The surface covered by the binder was the exposed edge of a β-strand, together with the ends of two neighbouring helices and the loops that followed them. It belonged to an RNase H type-1 domain-containing protein from Trifolium, and the binder was a nanobody. All structures and binding effects here were computed, and experiments might tell a different story.

The target sequence, possibly a single domain of the protein, was: MPASGWVCLNTDGASKGEAGASGCGGILQHDNGTWLAGFAKFLGNTTAYMAEIWGLYEGLCLARNLGITRLEVQVDSEALVKAIQGSNVGGNMYWNIMKKIQELLNLDWEIRLTHIYREANRCADILANMGSNLAANKMIYEEPPLEVRQVLFDDFRGVSLPRVVLM

The starting nanobody was: EVQLAESGGGLVEPGGSLRLSCAASGRIESVLTMGWGRQAPGKQRELVATITEGGDTDYVDSVKGRFTISRDNAKNTVYLQMNSLKPEDTAVYYCNAKAILRDGTLVVSWGQGTQVTVSS

Structure prediction before any mutation:
């Protein structure tokens, strides 16, 4: 639950089968639950765990680019949370991107990072799956895309017309 | 949440020394990394030195050999011994901590800052 004055970032990764077409995605919401931004990114062929790592990285970059100074980060992977908290994971395979994540976490902002259940991460999951199917490398959504409006509507929050910004 | 209490800044002549300290408090399960950043006027904040709970240290090149970071794990306190100070070290110095709270939350926080001024 984000505190007042905090922006919430939810991220996820998706992979089609083992090491198939993959994507990542995420959503930034104000502390009242309204849409701030979202993203989806095509990752090529990689694993689900690598896709989750990329989702976190891209989400942090987006939040930083938007000038966010207080960020609650929520992911549904316990393995990712533990890797962020602890030592090296998987030798050098993940080291380069994990180092970049650690650098982002240490910028001049306030960070809280928590694990959430997958059922609480539905928008991020939808965006990650959209990413695995993108023709472009990455999409930034200033308005909720149609695919996530059902989840947002079910939460009785406002729905805005979609606006797609290519990166 | 984590509260960071800094002290030790001040005005010093070139070549002088200062020692900064910072204590972390709150509902903390563990403090993973503590460190110091600094921000000079018109510049971005940069990490200067970090120290892990196991004692591994890292420094930005411009302070190697002059600054020494240390910590007291029992008090969740980090120290920065700054020797051979130069005018380019003038900045606000901020304590930084990466910690796990009792509820499992990872937090990364900064203190309020303490001014270090090196001038004749």

Numbering ran sequentially along each chain, with no antibody scheme. In the starting model, CDR3 lay along the strand edge, its Leu106 and Val108 pairing backbone to backbone with target Leu113 and Ile111. Each step mutated the template, the best design so far, and was compared with it.

The first step made Glu29→Arg and Ser30→Arg in CDR1, where neither residue had a lasting contact with the target. Predicted binding was essentially unchanged, and the template stayed. The arginines found no partners either, which suggested that charge here mattered little. Binder Trp110 lost contact with target Asp108 and Glu110 at no evident cost.

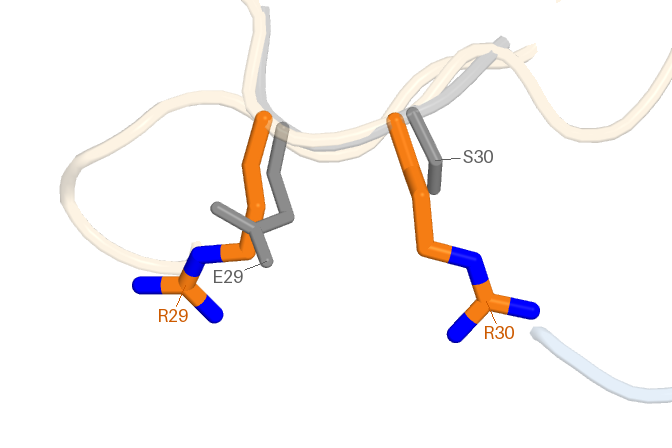
Glu29→Arg and Ser30→Arg, with old side chains gray and new ones orange; target residues, blue in close-ups, were too distant to draw. Here and below, any dashes link polar atoms that lie close in one sampled model; a bond that most other predictions lack is treated as absent in the text.

Next came Asp103→Gln, Thr105→Asp and Val108→Met in CDR3. Asp103 had grazed target Arg112, Thr105 had rested on target Arg112 and Thr114, and Val108 on target Leu105 and Ile111. The combination was predicted to weaken binding and was dropped. Gln103 made no stable contact, while Asp105 and Met108 kept the old partners and Asp105 added a hydrogen bond to target Thr114. These contacts did not reveal which mutation was responsible.

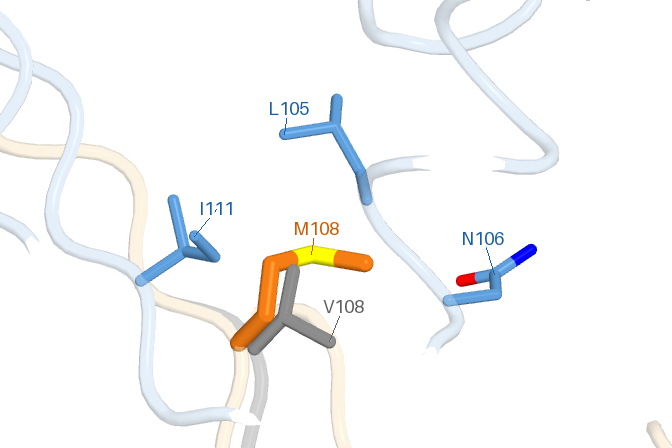
Val108→Met beside target Leu105, Asn106 and Ile111.

Gly104→Tyr replaced a CDR3 residue whose backbone hydrogen-bonded to target Gln85. The prediction was weaker binding, so glycine remained. Tyrosine preserved that bond but added no contact, and binder Val108 lost its packing against target Ile111. Perhaps the loop needed glycine's backbone freedom to sit well.

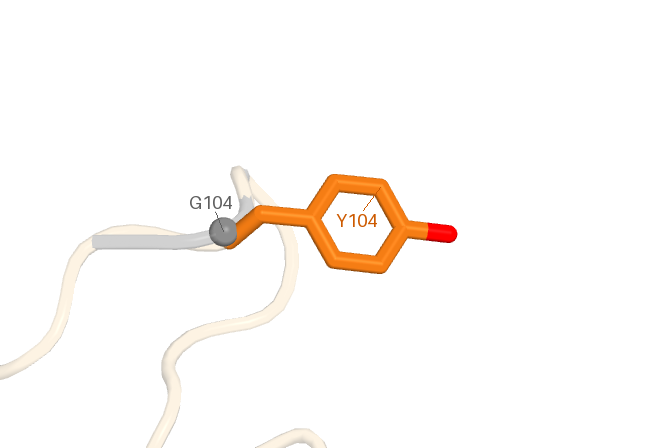
Gly104→Tyr, with no target residue near enough to draw.

Val107→Ile enlarged a CDR3 side chain that lay against target Arg112. Modelled binding hardly moved, and the mutation was not kept. Isoleucine only brushed target Ile111 and Arg112, so its extra carbon apparently had no hollow to fill.

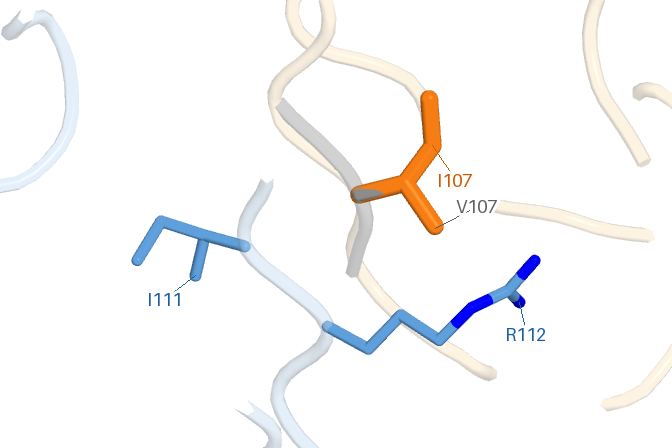
Val107→Ile with target Ile111 and Arg112.

The fifth step combined Leu32→Phe in CDR1 with Leu101→Phe and Leu106→Arg in CDR3. Leu32 had leaned on target Gln85, Leu101 had skimmed target Arg112, and Leu106 had nestled among target Ile84, Gln85 and Leu113. This set was predicted to weaken binding greatly and was discarded. The nanobody could no longer be placed reliably on the target. A charge at the largely nonpolar site of Leu106 was a plausible cause, although the bulky phenylalanines could have contributed.

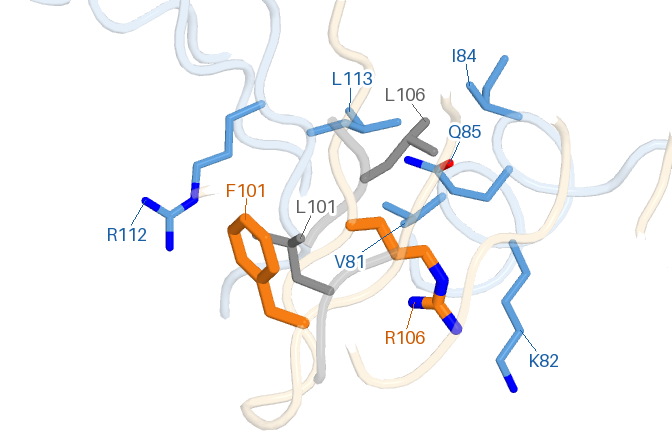
Leu106→Arg and Leu101→Phe with target Val81, Ile84, Gln85, Arg112 and Leu113.

Ile100→Ser shortened a CDR3 side chain that packed against target Gln85. It was predicted to strengthen binding, and this design became the template. Serine touched Gln85 only lightly, so the contacts did not explain the gain. A small polar residue may have suited the loop in these surroundings.

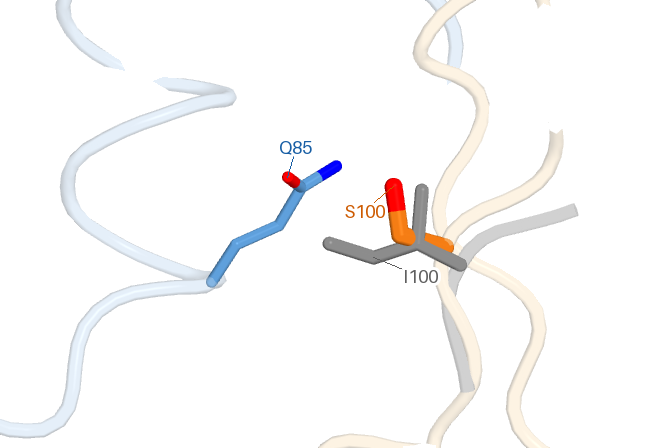
Ile100→Ser next to target Gln85.

Lys98→Leu changed the CDR3 residue that hydrogen-bonded to target Gln102. Predicted binding weakened sharply, and lysine stayed. No trustworthy arrangement of the complex emerged. Leucine's side chain could offer neither charge nor a hydrogen bond, which suggested that this site called for a polar tip.

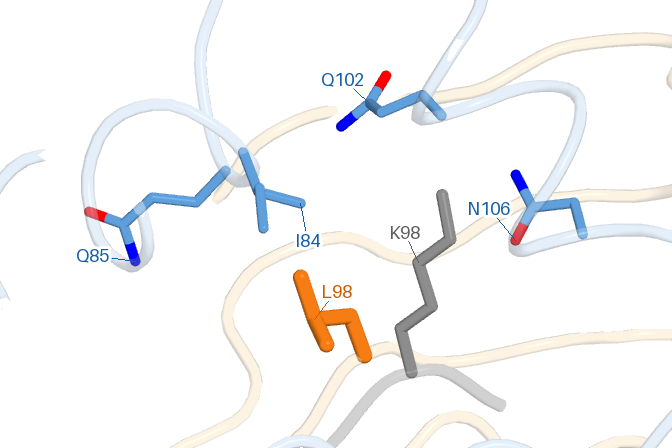
Lys98→Leu among target Ile84, Gln85, Gln102 and Asn106.

Lys98→Gln put a neutral amide at the same position, opposite target Gln102. This was also predicted to weaken binding, though less severely, and was set aside. Glutamine bonded to target Gln102 and Asn106, but binder Ser109 and Trp110 lost their hydrogen bonds to target Glu110. Polarity seemed to supply only part of what was needed, with lysine's reach or charge providing the rest.

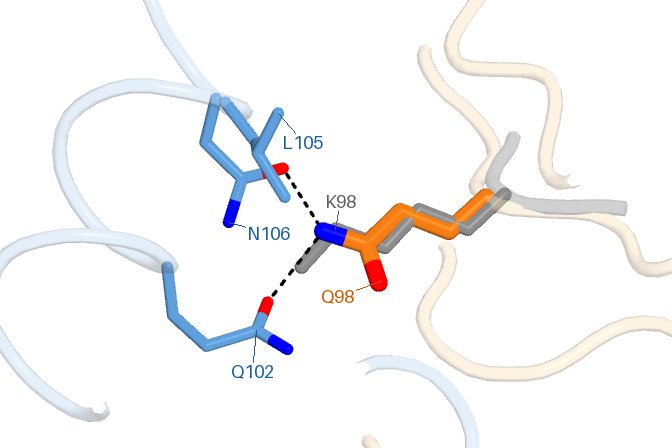
Lys98→Gln with target Gln102, Leu105 and Asn106.

The ninth step made Leu106→Ile and Val108→Leu at the strand-pairing positions. The former had contacted target Ile84, Gln85 and Leu113, the latter target Leu105 and Ile111. Together the mutations were predicted to strengthen binding, and both entered the template. Those partners and the backbone pairing survived, and Ile106 also reached target Val81. Binder Lys98 gained a hydrogen bond to the backbone of target Ile84, while binder Gly104 lost its bond to Gln85. The reshaped nonpolar pair probably fitted better between strand and helices, though this step could not divide the credit.

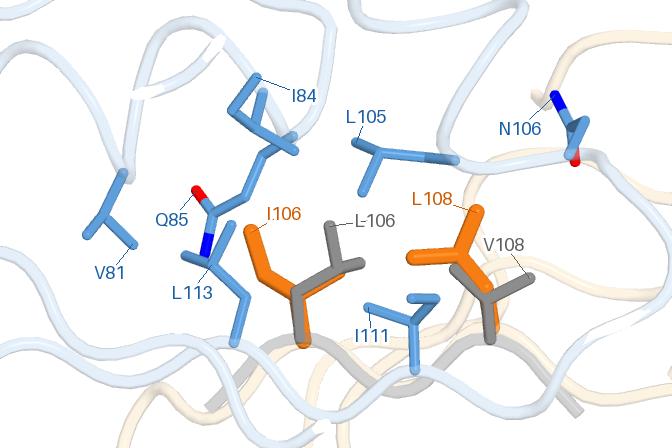
Leu106→Ile and Val108→Leu against target Val81, Ile84, Gln85, Leu105, Ile111 and Leu113.

Leu32→Thr, Ser100→Thr and Leu108→His followed. Leu32 had packed against target Gln85, Ser100 had just reached it, and Leu108 had sat on target Leu105 and Ile111. Binding was predicted to weaken, leaving the template as it was. Both threonines merely grazed Gln85, and histidine retained leucine's contacts. A polar ring on a nonpolar patch may have been costly, as may the looser packing at binder position 32.

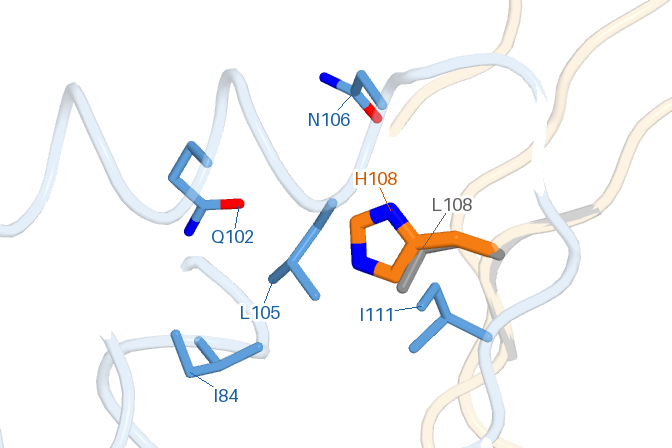
Leu108→His near target Ile84, Gln102, Leu105, Asn106 and Ile111.

Another step paired Leu32→Asn with Thr52→Ser. Leu32 had rested on target Gln85, whereas Thr52, in CDR2, had no consistent contact. The pair made little difference to predicted binding and was not adopted. Asn32 lightly touched target Gln85, Gly86 and Ser87, Ser52 brushed Ser87, and binder Lys98 gained a hydrogen bond to the Gly86 backbone. These additions may simply have offset the lost leucine packing.

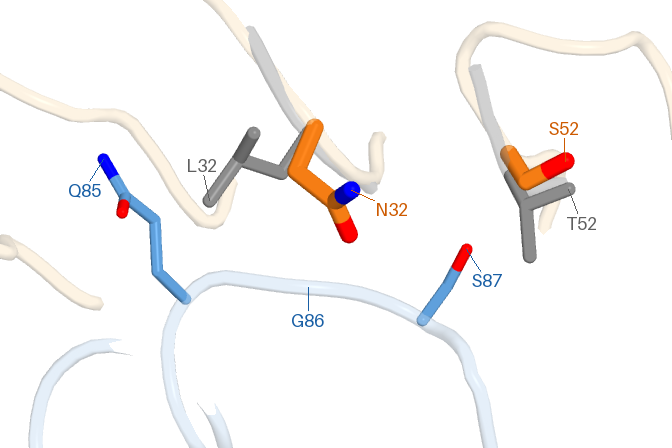
Leu32→Asn and Thr52→Ser beside target Gln85, Gly86 and Ser87.

Then came Gly104→Asn, Ile106→Val and Val107→Ile. Gly104 had skimmed target Val81, Gln85 and Leu113, Ile106 had packed against those and target Ile84, and Val107 had grazed target Ile111 and Arg112. Weaker binding was predicted, and none was retained. Asn104 kept the light contacts and Ile107 settled against Arg112, but Val106 no longer packed against Val81 or Ile84. Since Val107→Ile had been neutral earlier, the likelier causes were the shorter side chain at 106 and the loss of glycine.

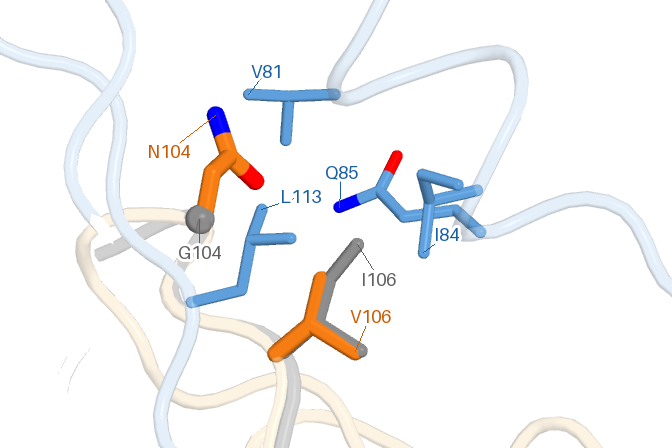
Ile106→Val and Gly104→Asn with target Val81, Ile84, Gln85 and Leu113.

The thirteenth step made Leu32→Asn, Thr52→Ser and Ser100→Ile. In the template, Leu32 lay against target Gln85, Ser100 scarcely met it, and Thr52 had no regular partner. The trio was predicted to strengthen binding and became the template. Asn32 packed against target Gly86 and hydrogen-bonded to target Ser87, which Ser52 brushed. Binder Ile100 and Lys98 both pressed on Gln85, Lys98 bonded to the Gly86 backbone, and binder Gly104 regained its bond to Gln85. Binder Ile106 and Ser109 gave up their packing on target Val81 and bond to target Glu110, respectively.

Only Ile100 distinguished this design from the neutral Asn32 and Ser52 variant, yet replacing it had helped earlier. Its value therefore seemed to depend on its neighbours, perhaps because here it helped seat Asn32 against the target loop.

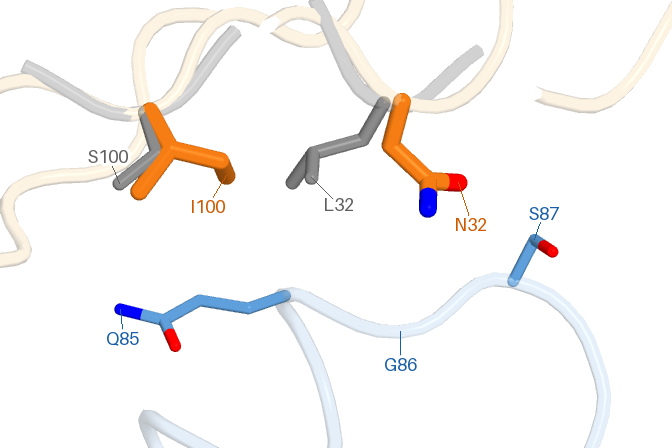
Leu32→Asn and Ser100→Ile beside target Gln85, Gly86 and Ser87.

Thr105→Ile altered the CDR3 residue lying across target Arg112 and Thr114. The mutation was predicted to weaken binding, so threonine stayed. Isoleucine touched the same partners, while binder Lys98 lost its packing against target Gln85. A small hydroxyl-bearing side chain may have suited these polar neighbours better than a larger hydrocarbon.

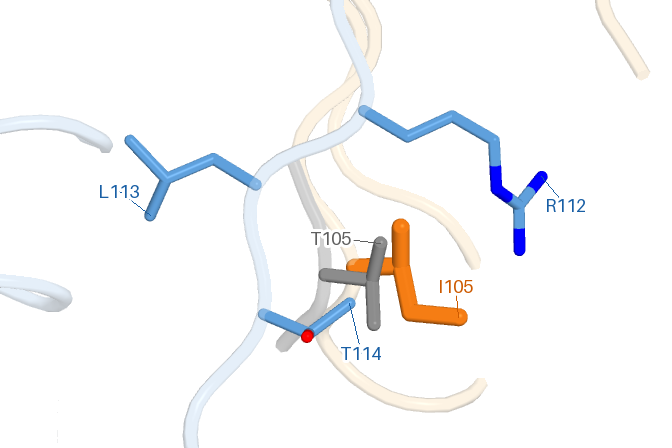
Thr105→Ile with target Arg112, Leu113 and Thr114.

Ile106→Leu moved the branch point of the side chain set among target Ile84, Gln85 and Leu113. A large weakening of binding was predicted, and isoleucine was kept. Leucine held the same local contacts, and binder Ser109 regained its bond to target Glu110. However, binder Asn32 and Asn96 lost their hydrogen bonds to target Ser87 and Asn106, and binder Lys98 stopped packing against Gln85. Leucine had served in earlier templates, so isoleucine's shape probably mattered for positioning this particular network.

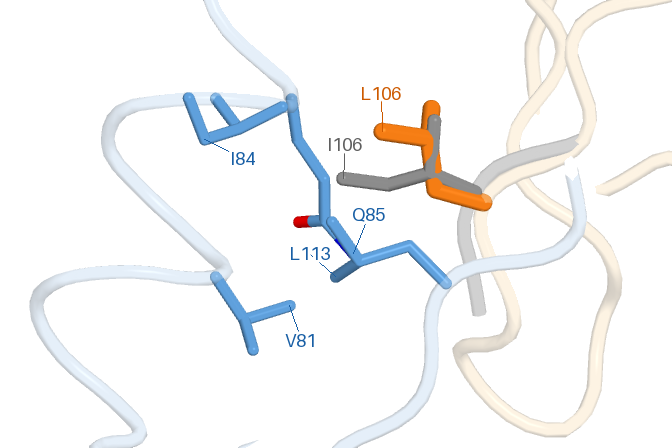
Ile106→Leu among target Val81, Ile84, Gln85 and Leu113.

The best design overall came from the thirteenth step and carried Leu32→Asn, Thr52→Ser, Leu106→Ile and Val108→Leu, with Ile100 restored. It was predicted to bind far more strongly than the start, through a confidently modelled interface.

Its sequence was: EVQLAESGGGLVEPGGSLRLSCAASGRIESVNTMGWGRQAPGKQRELVATISEGGDTDYVDSVKGRFTISRDNAKNTVYLQMNSLKPEDTAVYYCNAKAILRDGTIVLSWGQGTQVTVSS

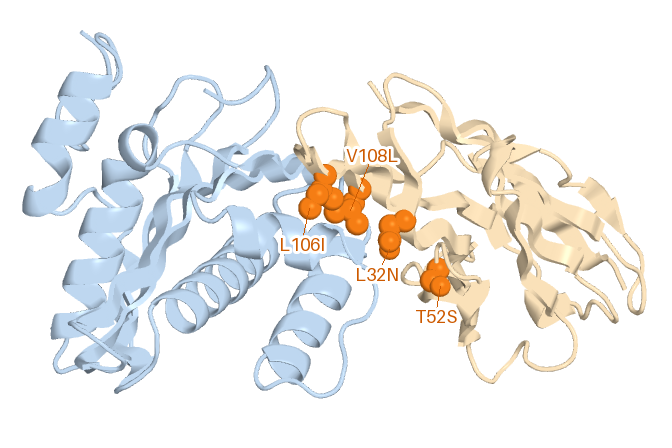
The whole final complex, with the target pale blue, the binder pale orange and side chains that differed from the start as orange spheres.

For this target, the predictions favored a CDR3 paired with the strand edge, with aliphatic side chains at the pairing positions: Ile106 against target Ile84 and Leu113, and Leu108 against target Leu105 and Ile111. They favored long, positive Lys98 reaching target Gln102 and the backbone of Ile84 and Gly86, along with glycine at binder position 104 and threonine at 105. Binder Asn32, facing target Gly86 and Ser87, was favored in the company of Ile100 and Ser52. Framework Glu1, with a salt bridge to target Arg112, and Arg45 and Trp110, against target Asp108, completed the interface.

The predictions argued against replacing binder Lys98, adding bulk at 104 or a hydrocarbon at 105, and putting leucine at 106 in this finished setting. Less certainly, because other mutations accompanied them, they disfavored arginine or valine at 106 and histidine at 108. Arginines at binder positions 29 and 30, or isoleucine at 107, offered no predicted gain.